Researcher: The surface this minibinder covers, on a SWIM-type domain-containing protein, is mostly strands, bordered by loops rich in charged side chains.

The target sequence is: MDNQEQNPSGTELEAKLEQLNRFTRRTLTQEEVFLFDVRLCDNEIDRDGERFSLEALEQLKALFVGKTGIFDHDPKGENQTARIYAAELVQEPERVTSAGEVYTFLKGHAYMVRTDANRDLIREIDGGIKKEVSISCAAVSQTCSVCGSDRRKNPCAHRVGQLYGEKRCHVVLSDVTDAYEWSFVAVPAQREAGVTKQFGMETDGERRCKQLEQQLQNRNALLNRVENSLRQEIVRLRFLVEGSAAQDAVSAAVERMSLEELLGFQETLRTKQKHLCQAQLRTPEPQEQNGAFRMG

The 75-residue starting binder is: MVDLPELVARHERYAREALRRYLAEHDDDDDDDVRELVIHLRLQGDDGTEFKLKVFAFADDDGEIRLEVEVRVYD

Here is the predicted structure of the unmutated complex.
Amino acid sequence: MDNQEQNPSGTELEAKLEQLNRFTRRTLTQEEVFLFDVRLCDNEIDRDGERFSLEALEQLKALFVGKTGIFDHDPKGENQTARIYAAELVQEPERVTSAGEVYTFLKGHAYMVRTDANRDLIREIDGGIKKEVSISCAAVSQTCSVCGSDRRKNPCAHRVGQLYGEKRCHVVLSDVTDAYEWSFVAVPAQREAGVTKQFGMETDGERRCKQLEQQLQNRNALLNRVENSLRQEIVRLRFLVEGSAAQDAVSAAVERMSLEELLGFQETLRTKQKHLCQAQLRTPEPQEQNGAFRMG
Amino acid sequence: MVDLPELVARHERYAREALRRYLAEHDDDDDDDVRELVIHLRLQGDDGTEFKLKVFAFADDDGEIRLEVEVRVYD
Repeated sequence: MDNQEQNPSGTELEAKLEQLNRFTRRTLTQEEVFLFDVRLCDNEIDRDGERFSLEALEQLKALFVGKTGIFDHDPKGENQTARIYAAELVQEPERVTSAGEVYTFLKGHAYMVRTDANRDLIREIDGGIKKEVSISCAAVSQTCSVCGSDRRKNPCAHRVGQLYGEKRCHVVLSDVTDAYEWSFVAVPAQREAGVTKQFGMETDGERRCKQLEQQLQNRNALLNRVENSLRQEIVRLRFLVEGSAAQDAVSAAVERMSLEELLGFQETLRTKQKHLCQAQLRTPEPQEQNGAFRMG
Repeated sequence: MVDLPELVARHERYAREALRRYLAEHDDDDDDDVRELVIHLRLQGDDGTEFKLKVFAFADDDGEIRLEVEVRVYD
């Protein structure tokens, strides 16, 4: 007799209906609602050089529960009745932001009451057409990532986008006090003629496969960024330890190395650097122009 | 599809009200250093254009709420 563990999707749906019905005037049935998830925001540095702190994301998680969403930022549209009934922070532990944090996003669980006016919109969302979500919120603090000074109350000289040591200067948003608005913004996909439309529900297996593929793509992108950073550091370190001889050939060789070869080379160079620093500390203080690594 | 002048005007009204509410909730006699909120909005337009809207709301010494608006459009 075979026993297979069943996924409790029916019980999960019942729990979601119970949660959303806390916001309704009467109990809505499964057939009366359309359930969907949205990514409201994350802790990545945006194109303006700003990010939410993790504390800010926790605050937004609480502030967005119960918030009604609008579509195309049109507050008068008949299909403005989406509502976030629950929210959670989701971490992707294999993905690191540009600020060096584990990628974390705020997931909103939303519902929409099915109406004649929103039928086509629901079909577009259900059909897998991507829609961006935007939010607006009120924050008290906006601090420099380099020094922590509030950029409005006590501005510093650090410039957004510039490197200070190994870190790129950006703004950290924190002390979020209110959430105002969230909206879908419809972005039409441009495709070749003969676009195939799919009807029907995505299976759990198809969803998991898409998630795993995205995780793999994210991990590969992160790995490539780490490898590029490592190659740059190795070339710099080799110049410091061994000088400029054959620098072009070394740079070309480093570009061809595998990750394992890069890590081994880095360790060798770090060991040589450590020994050279120890030897300099033990020798009589040289004249300024005669340091072994100091070419000028 | 995005009506930017109306969006800005709506967020200006929100920023004034949000700051008024914040100041009322934090009514301390000698609190001079928390008189500013930033409304942060990131939008993507219908044609894939991204917008960033920031509204800085702050109270001056007379208690009047003043606004500074920044709109950035990304290709």

How do the two meet?

Modeller: Every structure here is a prediction, and every binding outcome is inferred from those structures, not measured. The binder's first strand pairs with the target's backbone at Cys137 and Ala139. Its first helix lies near target Tyr180, while its third and fourth strands face charged target residues, including Asp48, Glu50 and Arg152.

Researcher: What does Asp46→Lys, in a binder loop, do?

Modeller: Predicted binding is essentially unchanged, so the starting design stays. Asp46 sits near another negative charge, target Asp72, and the lysine finds no lasting partner. Relieving that repulsion might seem useful, but it brings no clear gain.

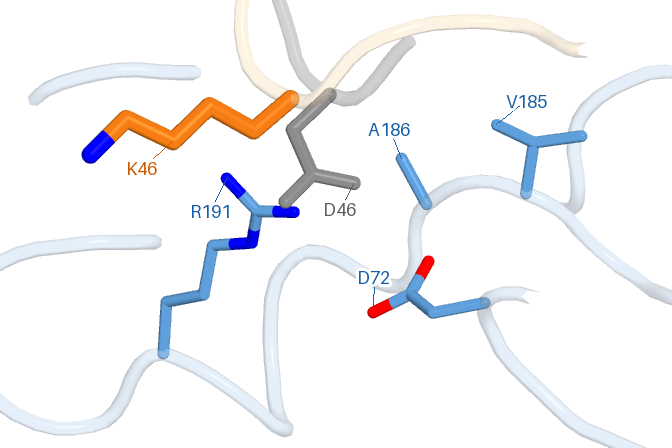
Asp46→Lys, with the old side chain in gray, the new one in orange, and target Asp72, Val185, Ala186 and Arg191 in blue. In every panel, a dashed line is a polar contact in that particular model; a bond that most other predictions lack is treated as absent in the text.

Researcher: And Glu6→Asp, in the binder's first helix?

Modeller: It performs about the same in silico and is not kept. Glu6 only grazes target Pro75, and the shorter aspartate makes no consistent contact, so there is probably little to lose.

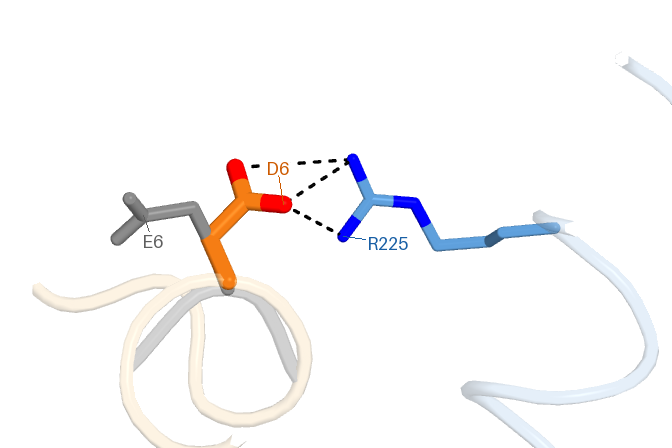
Glu6→Asp, with the old binder overlaid on the new pose and target Arg225 shown.

Researcher: What about Glu36→Met, in the first strand?

Modeller: This design is predicted to bind far better and becomes the best design so far. Glu36 forms a salt bridge with target Arg152, whereas methionine rests against target Val140, and the binder adopts a different pose. The strand pairing changes too: binder Leu37 replaces Val38 as the backbone partner of target Ala139. A flexible, nonpolar side chain suits valine and may favor this arrangement, though the gain could reflect the whole rearrangement. Met36 is carried forward.

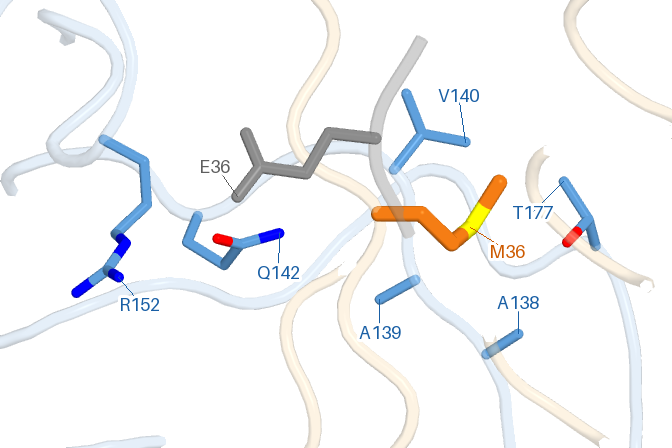
Glu36→Met among target Ala138, Ala139, Val140, Gln142, Arg152 and Thr177.

Researcher: On that background, how does Glu68→Tyr in the fourth strand fare?

Modeller: It underperforms by a wide margin in silico, so Glu68 stays. The glutamate makes a salt bridge with target Arg152. Tyrosine cannot supply that charge, and the binder docks differently, with the ring just brushing target Lys210. The charge pair may help hold the sheet in place.

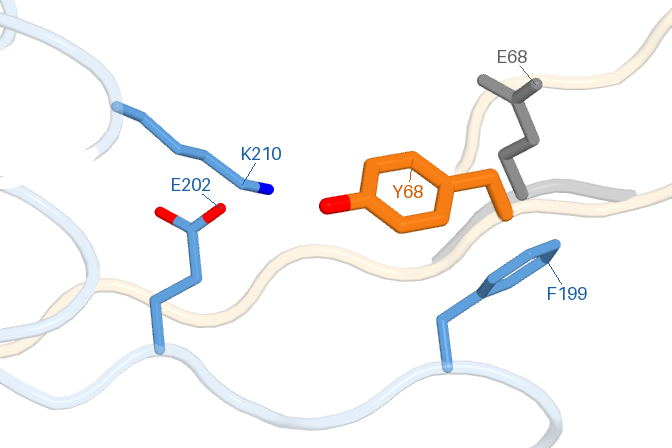
Glu68→Tyr near target Phe199, Glu202 and Lys210, with the old binder overlaid on the new pose.

Researcher: What follows from Gln44→Arg, in the second strand?

Modeller: There is no real change in predicted binding, and Gln44 is retained. A simple contact with target Glu132 becomes a salt bridge. However, binder Glu50 also ends up near that acid, and binder Lys52 loses its close fit against target Asp48, which may offset any benefit.

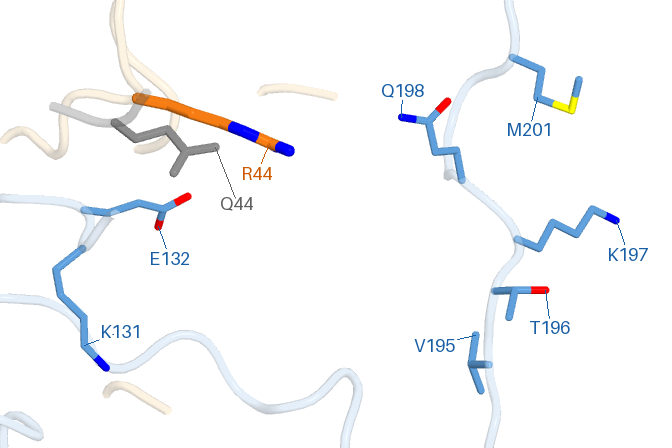
Gln44→Arg with target residues including Lys131, Glu132, Val195 and Gln198.

Researcher: Back in the fourth strand, what about Glu68→Arg?

Modeller: It is expected to be a weaker binder and is dropped. The bridge to target Arg152 disappears, and the new arginine has no stable partner. Since neutral tyrosine also does poorly here, losing the acid is a likelier common cause than repulsion between positive charges.

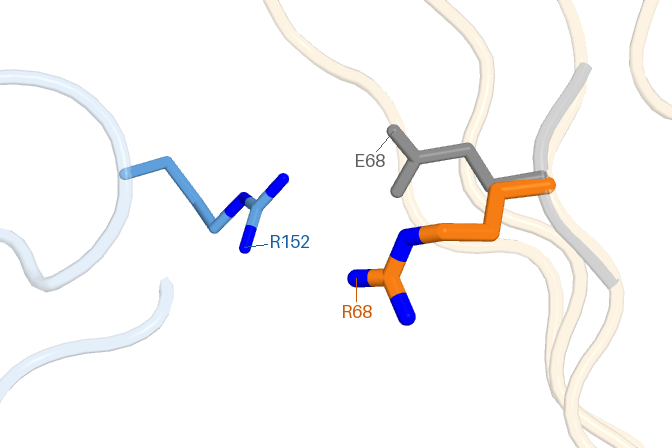
Glu68→Arg and target Arg152, with the old binder superimposed on the new pose.

Researcher: How does the round with Leu37→Arg, in the first strand, go?

Modeller: Predicted binding is reduced, so leucine remains. Leu37 lies against target Gln142 and shares a backbone hydrogen bond with Ala139, while arginine only skims target Ala138 and Ala139. Binder Met36 also leaves target Val140, and binder Leu43 loses its backbone bond to target Val133. A side chain can evidently unsettle backbone pairing, perhaps here because a long, charged group fits poorly.

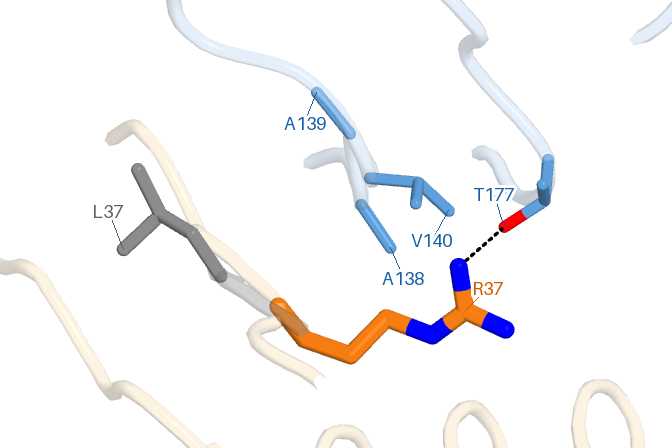
Leu37→Arg beside target Ala138, Ala139, Val140 and Thr177, with the old binder overlaid on the new pose.

Researcher: And His11→Tyr, in the first helix?

Modeller: In silico it is about level with the best design so far, which keeps His11. Both rings touch target Ser136 and hydrogen-bond to it, so tyrosine appears to do much the same job.

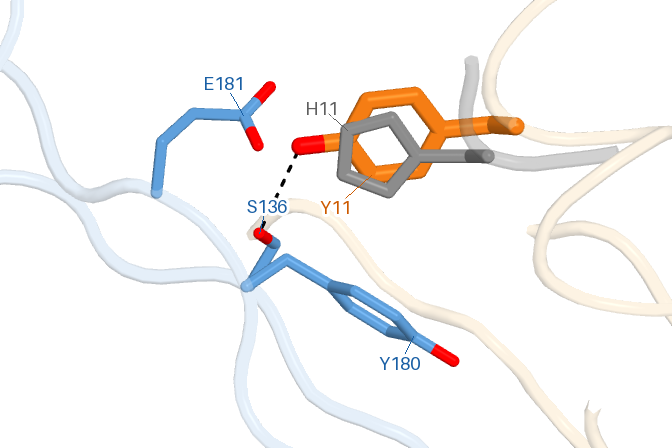
His11→Tyr with target Ser136, Tyr180 and Glu181.

Researcher: Further along that helix, what does Tyr22→Met do?

Modeller: Predicted binding is much weaker, and the mutation is discarded. Either side chain reaches target Val140, so that contact alone does not explain it. As the binder shifts, though, its Met36 loses Val140 and its Val38 loses target Ala138 and Tyr180. The broad aromatic ring may support this nonpolar cluster in a way methionine cannot.

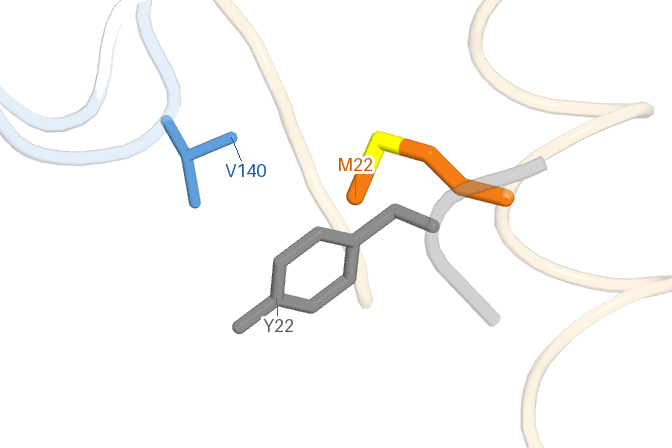
Tyr22→Met beside target Val140.

Researcher: What about its neighbor, with Arg21→Gln?

Modeller: This leaves predicted binding about where it was, and Arg21 stays. Glutamine gives up a salt bridge to target Asp178, while a new one appears between binder Asp31 and target Lys153. Either the original bridge contributes little or the new one compensates.

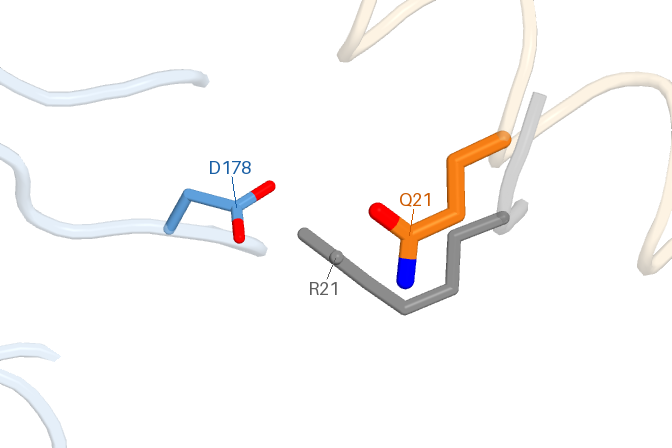
Arg21→Gln with target Asp178.

Researcher: How does Lys54→Ala, in the third strand, compare?

Modeller: It is predicted to bind far worse, so the lysine is kept. Lys54 forms a salt bridge with target Glu50. Alanine has neither the reach nor the charge, and the binder settles into another pose, which suggests that this bridge is an anchor.

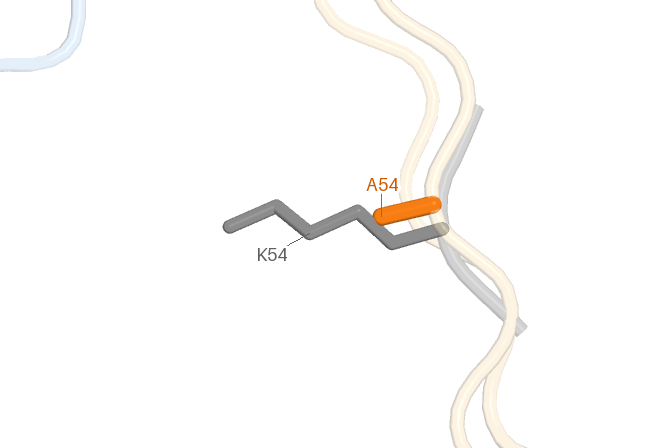
Lys54→Ala, with the old binder overlaid on the new pose and no target residue near enough to draw.

Researcher: And Arg10→Tyr, in the first helix?

Modeller: That design underperforms in silico and is set aside. Arg10 pairs with negatively charged target Glu181, whereas tyrosine makes only glancing contact with it and Tyr180. Binder Tyr14 also loses its hydrogen bond to Glu181. A positive charge seems to suit this spot better than a ring.

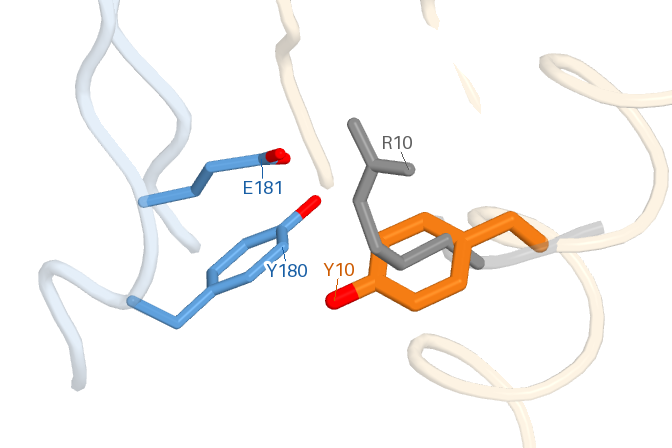
Arg10→Tyr with target Tyr180 and Glu181.

Researcher: What happens with Phe56→Met, in the third strand?

Modeller: A much weaker binder is expected, so Phe56 stays. Both residues lie against target Arg152, but with methionine the overall pose changes. An aromatic face can interact favorably with arginine's flat, charged end, and losing that is a plausible cause.

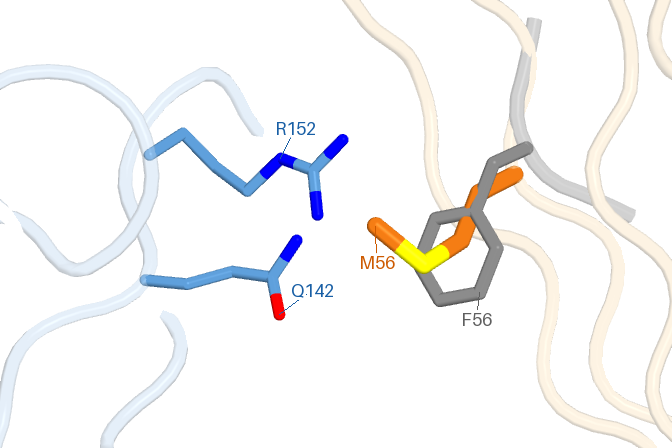
Phe56→Met near target Gln142 and Arg152, with the old binder superimposed on the new pose.

Researcher: Returning to the second strand, what about Gln44→Glu?

Modeller: Predicted binding is effectively unchanged, and the mutation is not adopted. Glutamine rests against target Glu132, while glutamate only brushes it and Lys130. With neutral, positive and negative residues performing alike, charge seems to matter little here.

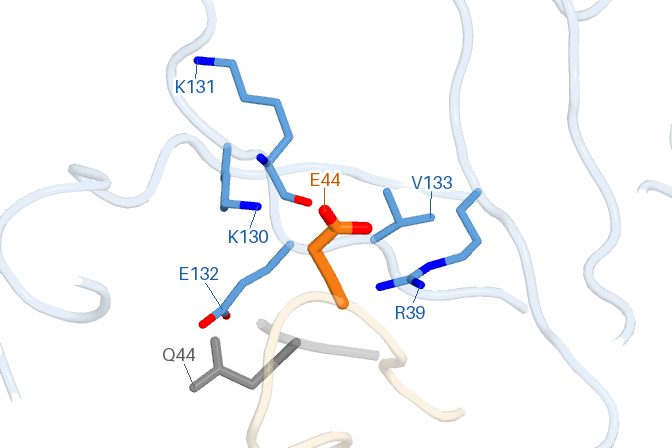
Gln44→Glu near target Arg39, Lys130, Lys131, Glu132 and Val133, with the old binder overlaid on the new pose.

Researcher: How does Tyr14→Arg, in the first helix, fare?

Modeller: Predicted binding is improved, making this the best design so far. Tyr14 contacts target Tyr180 and hydrogen-bonds to both it and Glu181. Arginine still lies against Tyr180 but forms a salt bridge with Glu181, plausibly a better match for a ring beside an acid. Nearby changes may contribute: binder His40 and Leu41 gain hydrogen bonds to target Ser134, while His11 and His40 lose theirs to target Ser136. Arg14 is carried forward with Met36.

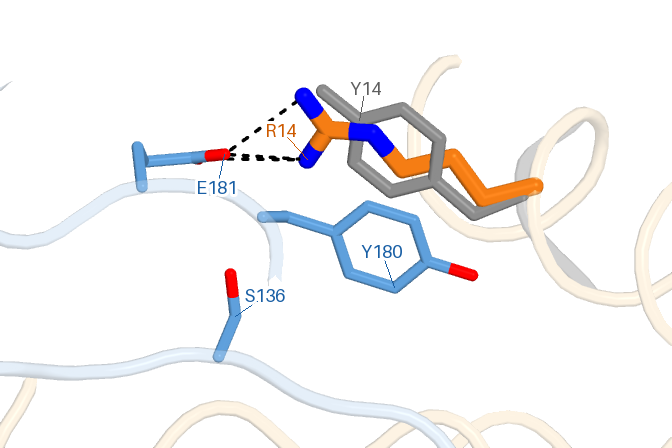
Tyr14→Arg beside target Ser136, Tyr180 and Glu181, with the old binder overlaid on the new pose.

Researcher: And Arg72→Phe, in the fourth strand?

Modeller: It is predicted to bind worse and is not kept. Arg72 makes a salt bridge with target Asp48. Phenylalanine touches Asp48 and also target Gln198 and Phe199, but those contacts apparently do not make up for the lost charge pair.

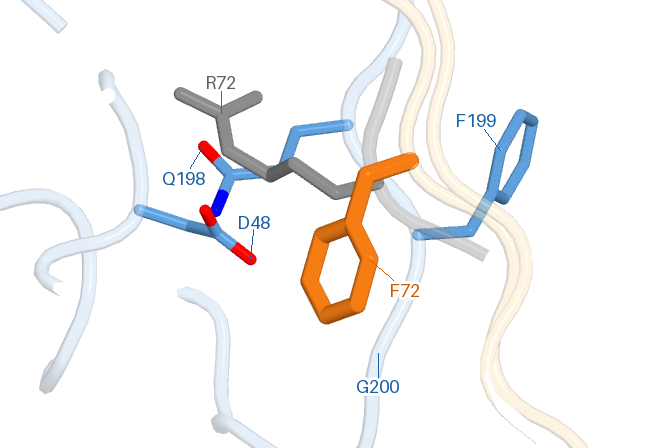
Arg72→Phe among target Asp48, Gln198, Phe199 and Gly200, with the old binder superimposed on the new pose.

Researcher: Which design comes out best overall?

Modeller: The one carrying Glu36→Met and Tyr14→Arg. It far outperforms the starting design in silico, and its interface is predicted with confidence.

Its sequence is: MVDLPELVARHERRAREALRRYLAEHDDDDDDDVRMLVIHLRLQGDDGTEFKLKVFAFADDDGEIRLEVEVRVYD

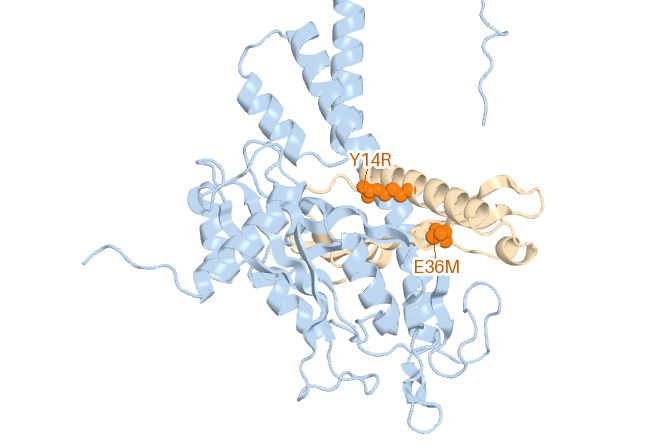
The final complex, with the target in pale blue, the binder in pale orange, and the mutated side chains Arg14 and Met36 as orange spheres.

Researcher: So what does this target want from a binder?

Modeller: The predictions favor a paired strand at the center, with binder Leu37, Ile39 and Leu41 bonding to the backbone of target Ala139, Cys137 and Ile135. Beside it, they favor covering target Val140 with nonpolar Met36 and aromatic Tyr22.

On the helix, they favor positive side chains at binder positions 10 and 14, facing target Glu181. On the sheet, they favor Lys54 against target Glu50, Arg72 against target Asp48, and both acidic Glu68 and aromatic Phe56 against target Arg152.

Binder positions 6, 11, 21, 44 and 46 tolerate the substitutions tried, without clear gain. The predictions argue against putting arginine at position 37, replacing the rings at 22 or 56 with methionine, or giving up the charge pairs at 10, 54, 68 and 72, even for a side chain that touches more of the target.